The surface this binder covers on large ribosomal subunit protein uL10 runs from a short stretch of strand across several helices and their connecting loops. Much of it is nonpolar, with charged side chains scattered through it. The binder is a 74-residue miniprotein with two helices. All structures and binding outcomes here come from computation, not measurement.

The target sequence: MERAQKVELVAGLKSAFAEAGVIVVTRNLGLTVAQSTVLRSKMREAGASFKVAKNKLTRIAVEGTPQAPLSDLLTGPTAIATSADPVAAAKVAVEFAKTNKKLEIVGAVMGTTLLDIAGVQALAELPSLDELRGKIVGLISAPATKIAQTIQAPAGQLARVFGAYAAKDAA

The starting binder: SGKLTEEEAERPLEAYFARGREIAAETERILEENPGMSQRERQRAIFEMFKALKQNYKDMERDLARMQEEKRRQ

Structure prediction before any mutation:
């Protein structure tokens, strides 16, 4: 890979990590093309991204950022799942790994905090924003305008906790 | 049907979100009062927050299910 191509790949990783509420690290232990295609499709459906990148390039991308602890997870043939909703990427990865042992979950970074496998599994058990909206709409006969404002609280709860350690909140 | 009005669901939903804010605020307090925490110690605090948030969600589900069952019996 040429130096210019590496620079572009690193810039793309930096952009994705700046927008991510979670960065989940997985290892591919022998997924077929069909299985990888299903995983990517499920990630897209959940609003997550799934990308294979060389560990050296990923380390460069997080160097000097709040996500620098991610480097501790980058061993072996890794792939990176990211989503703005911290629960979404974790949930897809954990659910896929339950039925396919060829996907290994290594850990994640959320804000500045490194999560081990137990932390990723616990995060995945929380309702995603879309799941919470769907459940509540299905239970209630009234318009959901007031409840839509309330439903944002789980994502806000997590963002507030991690924002206290990531320096300034975004606007 | 067994569907609730927004008014009927308001109490368990308000309790769910209020308790979630309490859990997050307690976790934030722990992290702020202990700035020298190792990554392992931060992981422990965050793991406990996730467990509490999960239990809070289960409590909400149970309350809503009980209310729906009660409405069906009327």
């Amino acid at each position: 890979m040429e130096r210019a191509q590496k620079v572009e790949l690193v810039a793309g990783l930096k952009s994705a990590f700046a927008e991510a509420g979670v960065i989940v690290v997985t290892r591919n232990l022998g997924l077929t093309v069909a299985q990888s295609t299903v995983l990517r499709s499920k990630m897209r459906e959940a609003g997550a991204s799934f990308k294979v990148a060389k560990n050296k390039l990923t380390r460069i991308a997080v160097e000097g950022t709040p996500q620098a602890p991610l480097s501790d997870l980058l061993t072996g043939p890794t792939a990176i799942a990211t989503s703005a909703d911290p629960v979404a990427a974790a949930k897809v990865a954990v659910e896929f790994a339950k039925t396919n042992k060829k996907l290994e979950i290594v850990g994640a970074v959320m804000g500045t905090t490194l999560l081990d496998i137990a932390g990723v599994q616990a995060l995945a058990e929380l309702p995603s924003l879309d799941e919470l909206r769907g459940k509540i709409v299905g239970l209630i006969s009234a318009p959901a305008t007031k409840i839509a404002q309330t439903i944002q609280a789980p994502a806000g709860q997590l963002a507030r906790v991690f924002g206290a350690y990531a320096a300034k909140d975004a606007a | 049907s067994g569907k609730l009005t927004e008014e009927e669901a308001e109490r368990p939903l308000e309790a769910y979100f209020a308790r979630g804010r309490e859990i997050a605020a307690e976790t934030e307090r722990i992290l702020e009062e202990n700035p020298g925490m190792s990554q392992r110690e931060r992981q422990r605090a965050i793991f406990e927050m996730f467990k509490a948030l999960k239990q809070n969600y289960k409590d909400m589900e149970r309350d809503l299910a009980r209310m729906q069952e009660e409405k069906r019996r009327q």

Each mutant is made from, and compared with, the best design so far, which we'll call the working design. Residues numbered above 100 always belong to the target, and lower numbers belong to the binder unless marked otherwise.

## Mutant 1: Y16L+F17R

We begin in the first helix with Y16L+F17R, which is predicted to weaken binding greatly. Phe17 normally rests against the target's Leu132, Thr150 and Ile151, while Tyr16 only grazes the surface. The mutant cannot be placed reliably, so we have no new contacts to inspect. A charge in that largely nonpolar patch is a plausible cause, but we cannot separate the two substitutions.

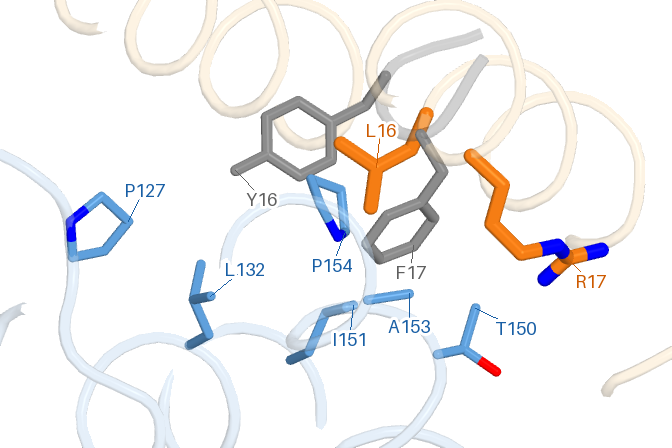
Y16L+F17R near target Leu132, Thr150 and Ile151, with old side chains gray, new ones orange and target residues blue. In every panel, a dashed line is a polar contact in that particular model; the text follows the consensus of the predictions, so the two can differ.

## Mutant 2: R21G

R21G leaves predicted binding about the same. Arg21 only skims the target's Gln157 and Arg160, and glycine stays marginally in touch with Gln157, so the long side chain seems to contribute little. We keep arginine.

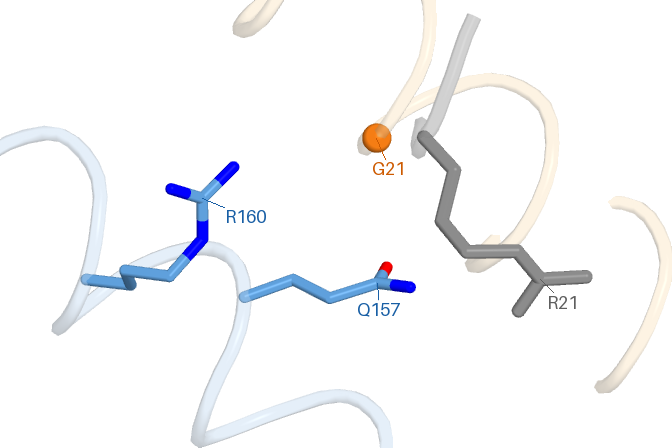
R21G beside target Gln157 and Arg160.

## Mutant 3: Y57L

In the second helix, Y57L is predicted to weaken binding sharply. Tyr57 lies against the target's Pro127 and Leu132, and with leucine no trustworthy arrangement of the complex emerges. Being nonpolar is apparently not enough here; the ring's reach or flat shape may matter.

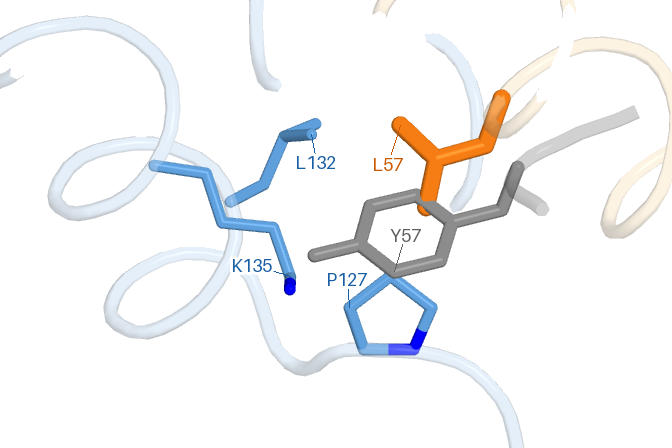
Y57L with target Pro127, Leu132 and Lys135.

## Mutant 4: A24S

A24S, in the first helix, is predicted to strengthen binding. Alanine brushes the target's Gln157 and Val161, and serine brushes only Val161. A small polar group may suit this edge of the interface, though the contacts don't explain the gain. This mutant becomes the working design.

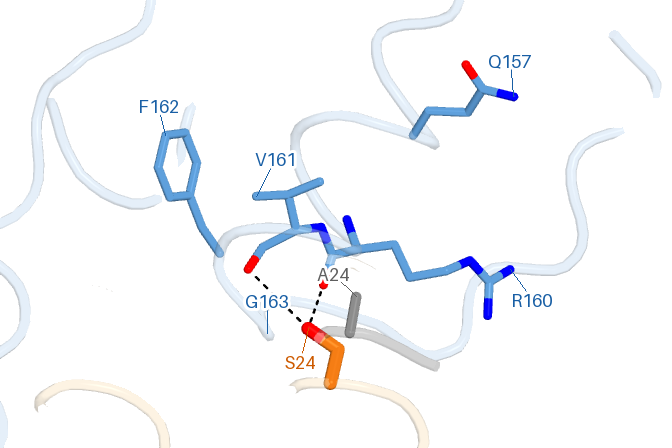
A24S near target Gln157, Arg160 and Val161.

## Mutant 5: Y57S

With Y57S, predicted binding is probably weaker. Serine still meets the target's Pro127 but loses Leu132, which fits a need for the ring's reach. Why leucine fares worse than the smaller serine is unclear. Tyrosine stays.

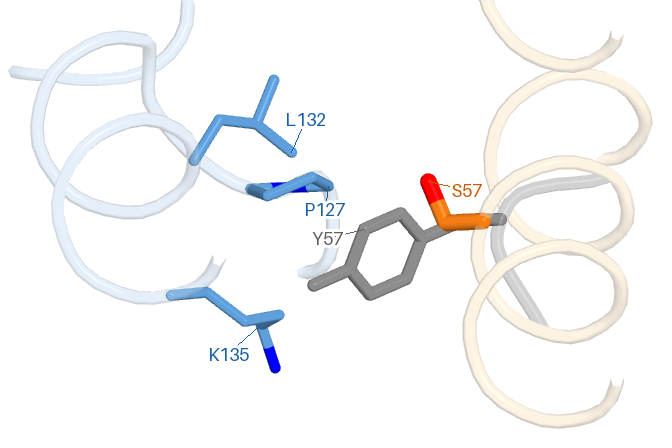
Y57S alongside target Pro127, Leu132 and Lys135.

## Mutant 6: L4I

L4I, in the binder's opening loop, makes no real difference to predicted binding. Both residues form backbone-to-backbone hydrogen bonds with the target's Leu139 and Ser141. Isoleucine adds contact with Ile140 while the binder's Lys3 loses it, perhaps an even trade. We stay with leucine.

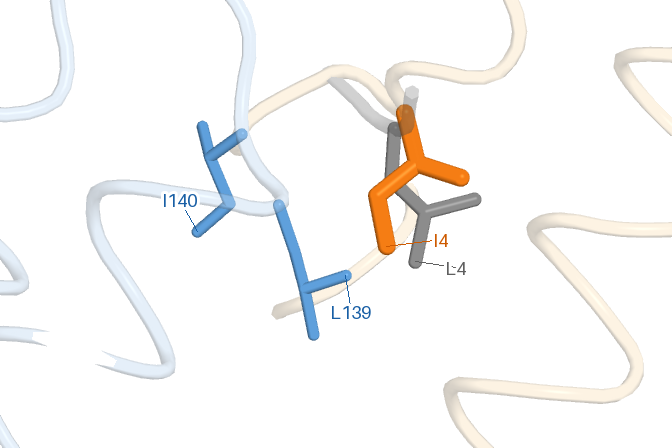
L4I next to target Leu139 and Ile140.

## Mutant 7: E6F+F17V

The first-helix pair E6F+F17V is predicted to weaken binding. Glu6 hydrogen-bonds to the target backbone at Lys146 and Ile147; phenylalanine touches Ala142 and Lys146, but its ring cannot make those bonds. Meanwhile, position 17 leaves Leu132 for Ala153 and a backbone hydrogen bond to Gln157. Either loss could be responsible.

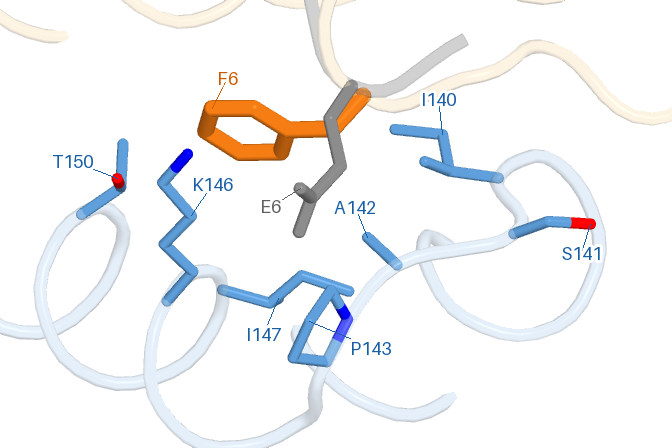
E6F among target Ala142, Lys146 and Ile147.

## Mutant 8: S24A+F50M

S24A+F50M probably weakens predicted binding. In the second helix, Phe50 sits against the target's Met110, Leu115, Ala122 and Leu123. Methionine keeps Ala122 and Leu123 but exchanges the others for Gly119 and Leu158. Position 24 stays peripheral, but restoring alanine undoes an earlier gain, so we cannot blame methionine alone.

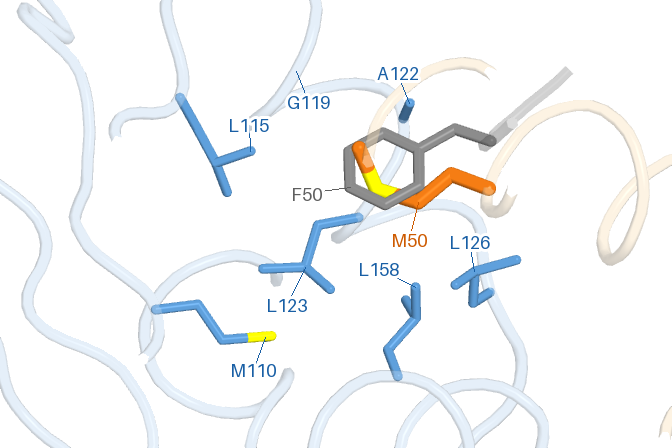
F50M with target Met110, Leu115, Ala122, Leu123 and Leu158.

## Mutant 9: L4Q

L4Q is predicted to weaken binding by a wide margin. The backbone hydrogen bonds to the target's Leu139 and Ser141 disappear, glutamine finds no lasting partner, and the binder settles differently. Since leucine and isoleucine both support those bonds, a nonpolar side chain may be what holds this loop in place.

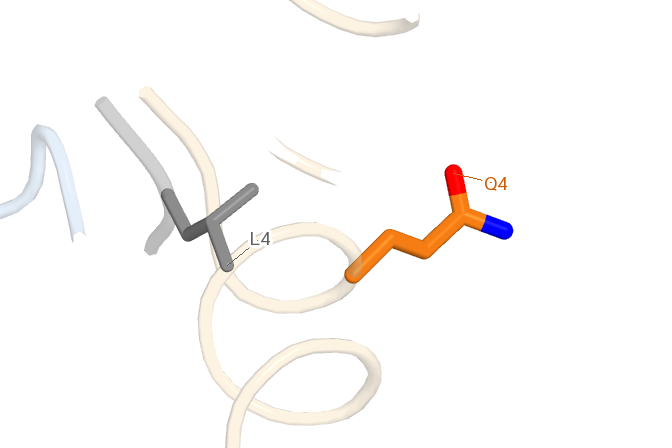
L4Q, with the previous binder superimposed on the new pose.

## Mutant 10: E14K+F50M

For E14K+F50M, the prediction is weaker binding. Position 14, in the first helix, has no consistent target partner with either charge. Met50 again gives up Met110 and Leu115, this time reaching Gly119 and Leu126. It is tempting to blame methionine, but a charge reversal can also act at a distance or disturb a helix.

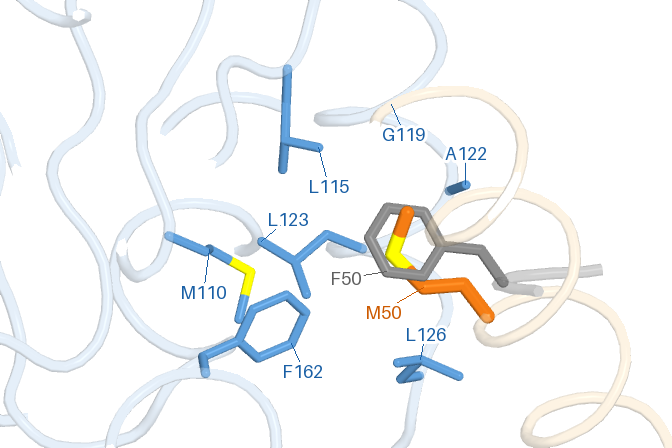
F50M amid target Met110, Leu115, Gly119 and Leu126.

## Mutant 11: F50L

F50L on its own is predicted to strengthen binding. Leucine keeps the target's Ala122 and Leu123 and lets go of Met110 and Leu115. So losing those contacts cannot by itself explain the methionine mutants. A compact, branched side chain may simply fit this target helix better. Leu50 joins Ser24 in the working design.

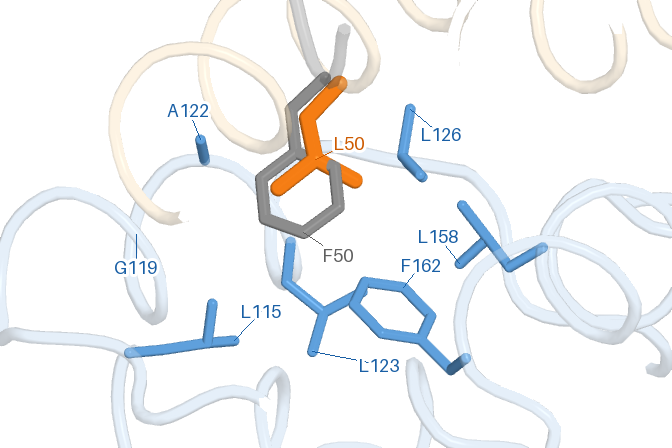
F50L near target Leu115, Ala122 and Leu123.

## Mutant 12: I46V+F47L

Nearby in the second helix, I46V+F47L strengthens predicted binding. Val46 retains the target's Thr113 and Leu115 but loses Phe162, and Leu47 only skims Ala118 and Ala122, where phenylalanine made fuller contact. The binder's Gln43 moves its hydrogen bonding from Leu114 to Asp116, and Gln39 reaches target Pro69. Smaller side chains may let this end of the helix seat better, though neither earns the credit alone. We carry both forward.

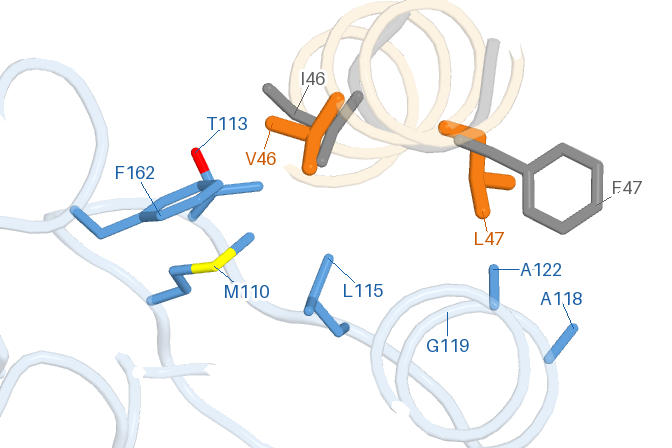
I46V+F47L with target Thr113, Leu115, Ala118 and Ala122.

## Mutant 13: Y16T+F17S

Y16T+F17S is predicted to weaken binding. In the working design both rings lean on the target's Leu132, and Phe17 also meets Ile151. Thr16 now touches Ile151, and Ser17 hydrogen-bonds to the backbone of Thr150 and Gln152. Neither covers Leu132, and the new polar bonds apparently don't repay the lost nonpolar contact.

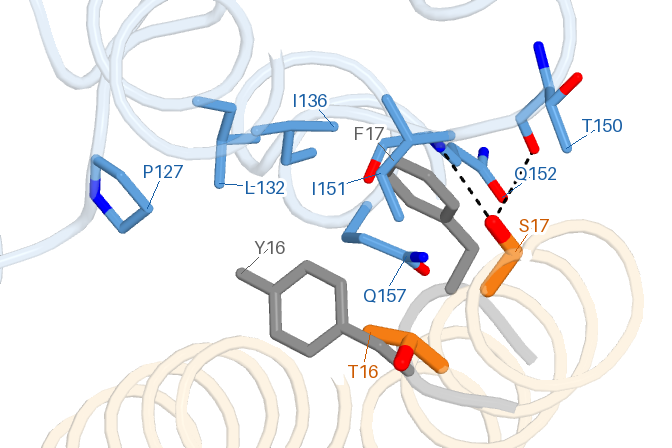
Y16T+F17S near target Leu132, Thr150, Ile151 and Gln152.

## Mutant 14: E28N+L50M

Predicted binding holds roughly steady with E28N+L50M. In the first helix, position 28 trades the target's Val161 for Ala164 and Lys168, including a hydrogen bond to the Ala164 backbone. Met50 adds Leu115 and Leu126 to leucine's contacts. Touching more of the target brings no net benefit here, and we keep neither substitution.

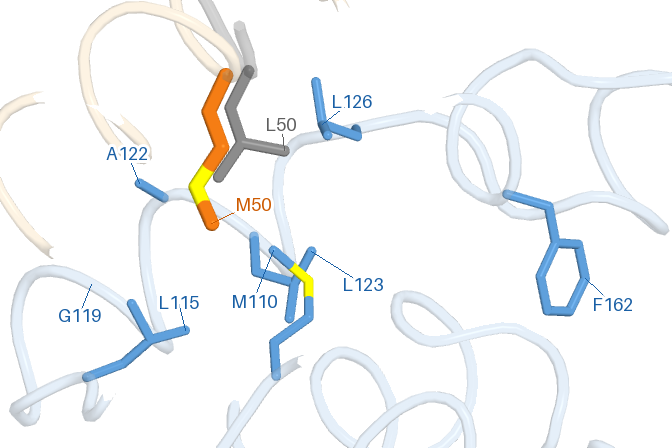
L50M beside target Leu115, Ala122, Leu123 and Leu126.

## Mutant 15: Q43L+L50M

Q43L+L50M is predicted to weaken binding severely. Gln43 lies against the target's Leu115 and hydrogen-bonds to both the backbone and side chain of Asp116. Leucine preserves only the Leu115 contact. Met50 keeps Ala122 and Leu123 and adds Leu158. Because the previous mutant tolerates methionine, the lost hydrogen bonds are the likelier cause, although this pair doesn't prove it.

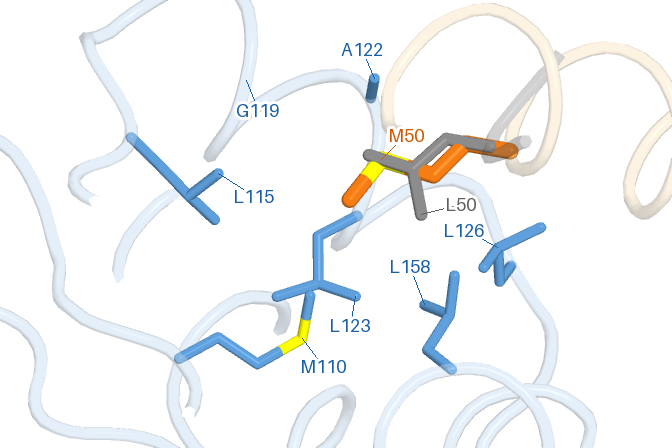
L50M with target Ala122, Leu123 and Leu158.

## Mutant 16: S24A+L50M

S24A+L50M has little net effect on predicted binding. By now Ser24 hydrogen-bonds to the backbone of the target's Gln157, a bond that alanine loses, while Met50 gains Leu115 and Leu126. The effects may cancel, or both may be small in this setting. The working design is unchanged.

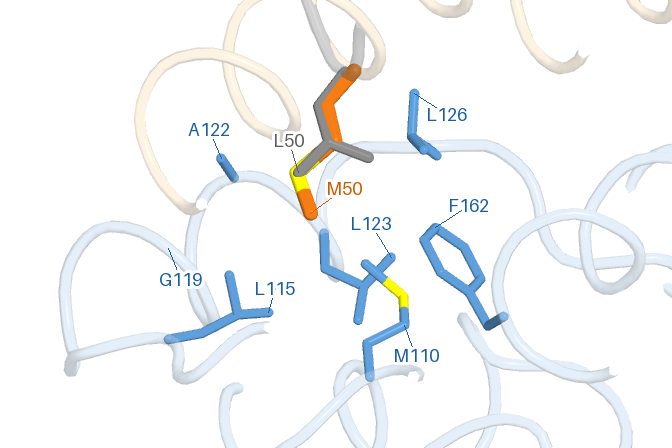
L50M among target Leu115, Ala122, Leu123 and Leu126.

## Mutant 17: Q43P

With Q43P, binding is predicted to weaken greatly. Proline touches the target's Thr113 but loses Leu115 and the hydrogen bonds to Asp116. It may also distort the binder's helix. Still, both replacements tried here remove glutamine's amide, which suggests that its bonds to Asp116 matter.

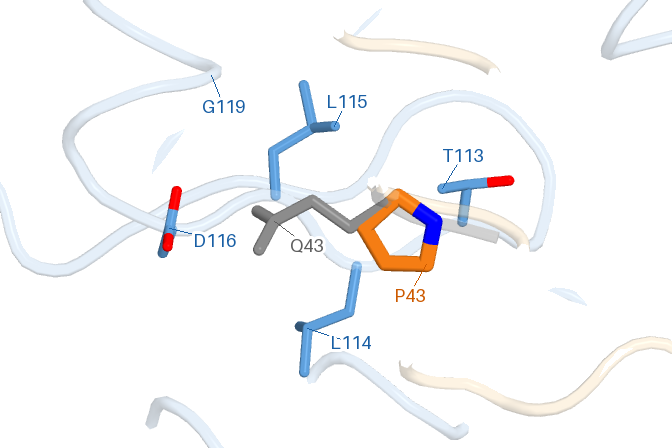
Q43P near target Thr113, Leu115 and Asp116.

## Mutant 18: A9F

A9F, in the first helix, is predicted to weaken binding. Alanine contacts the target's Ile140, and phenylalanine extends to Ile136, Leu139 and Ile147 as well. But notice the neighbors: the binder's Leu13 loses Ile136, and Phe17 loses Leu132. The bulky ring may win its contacts by displacing more useful ones.

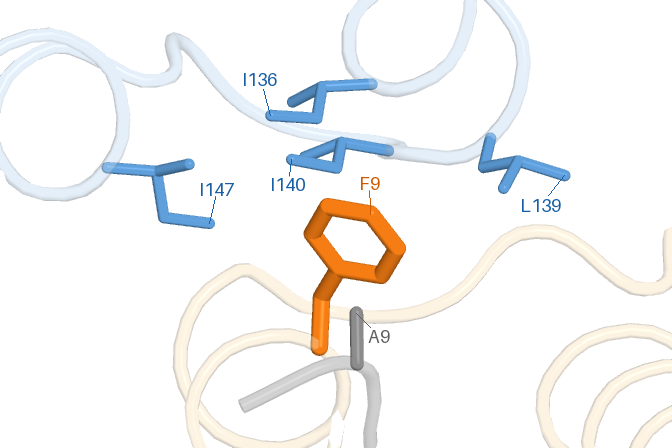
A9F with target Ile136, Leu139, Ile140 and Ile147.

## Mutant 19: K3Y

K3Y leaves predicted binding essentially unchanged. In the opening loop, tyrosine keeps lysine's contacts with the target's Ile140 and Ser141 and drops Leu139. The positive charge seems dispensable, but with nothing gained we retain lysine.

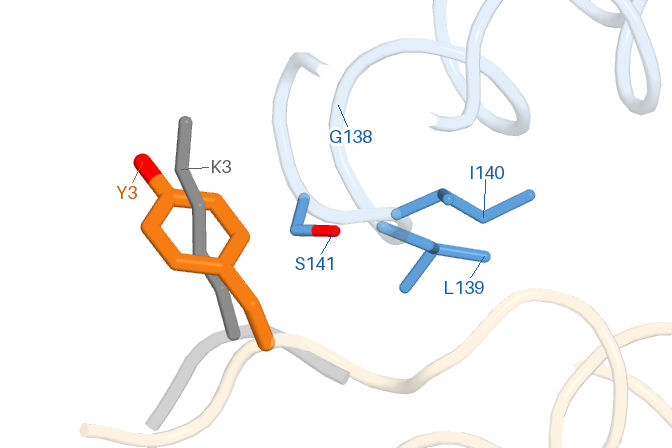
K3Y beside target Leu139, Ile140 and Ser141.

## The resulting design and its lessons

The best design overall is mutant 12, which carries A24S+I46V+F47L+F50L. It is predicted to bind far more strongly than the starting binder, and its interface is modelled with confidence.

Its sequence: SGKLTEEEAERPLEAYFARGREISAETERILEENPGMSQRERQRAVLEMLKALKQNYKDMERDLARMQEEKRRQ

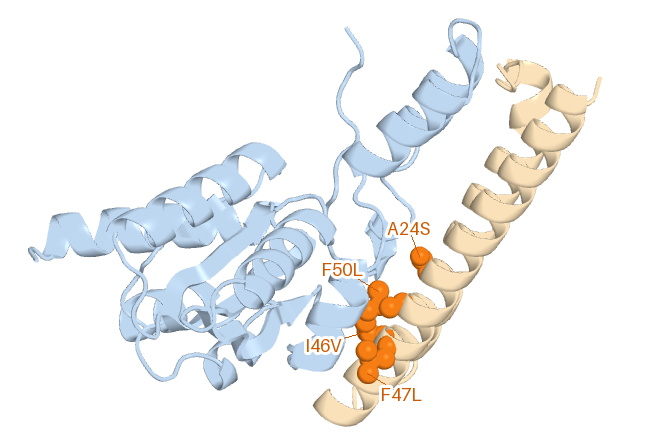
The whole final complex, with the target pale blue, the binder pale orange and the side chains that differ from the start as orange spheres.

So what does this target want from a binder? In the opening loop, the predictions favor leucine or isoleucine at position 4, where the backbone pairs with the target's Leu139 and Ser141. Along the first helix, they favor keeping alanine at 9, leaving room for Leu13 against Ile136 and Ile147. They also favor keeping Glu6, bonded to the Ile147 backbone, and aromatic rings at 16 and 17 over Leu132 and Ile151, although those three positions are only ever changed in pairs. Serine is a useful choice at 24, while positions 3 and 21 tolerate the replacements tried.

Along the second helix, the predictions favor glutamine at 43 for hydrogen bonding to Asp116, and tyrosine at 57 over Pro127 and Leu132. Between them, moderately sized nonpolar side chains do best: valine and leucine together at 46 and 47, and leucine at 50 against Ala122 and Leu123. The modelled salt bridges from Lys54 to target Glu125 and from Glu61 to target Lys135 are present in both the starting and final designs, but no mutant tests them.

The changes to avoid are glutamine at 4, bulk at 9, loss of the rings at 16, 17 or 57, and loss of the amide at 43. Extra contact alone is a poor guide: the predictions favor side chains sized to their own patch of the target, with aromatic rings around Leu132 and smaller branched groups facing Leu115 and Ala122.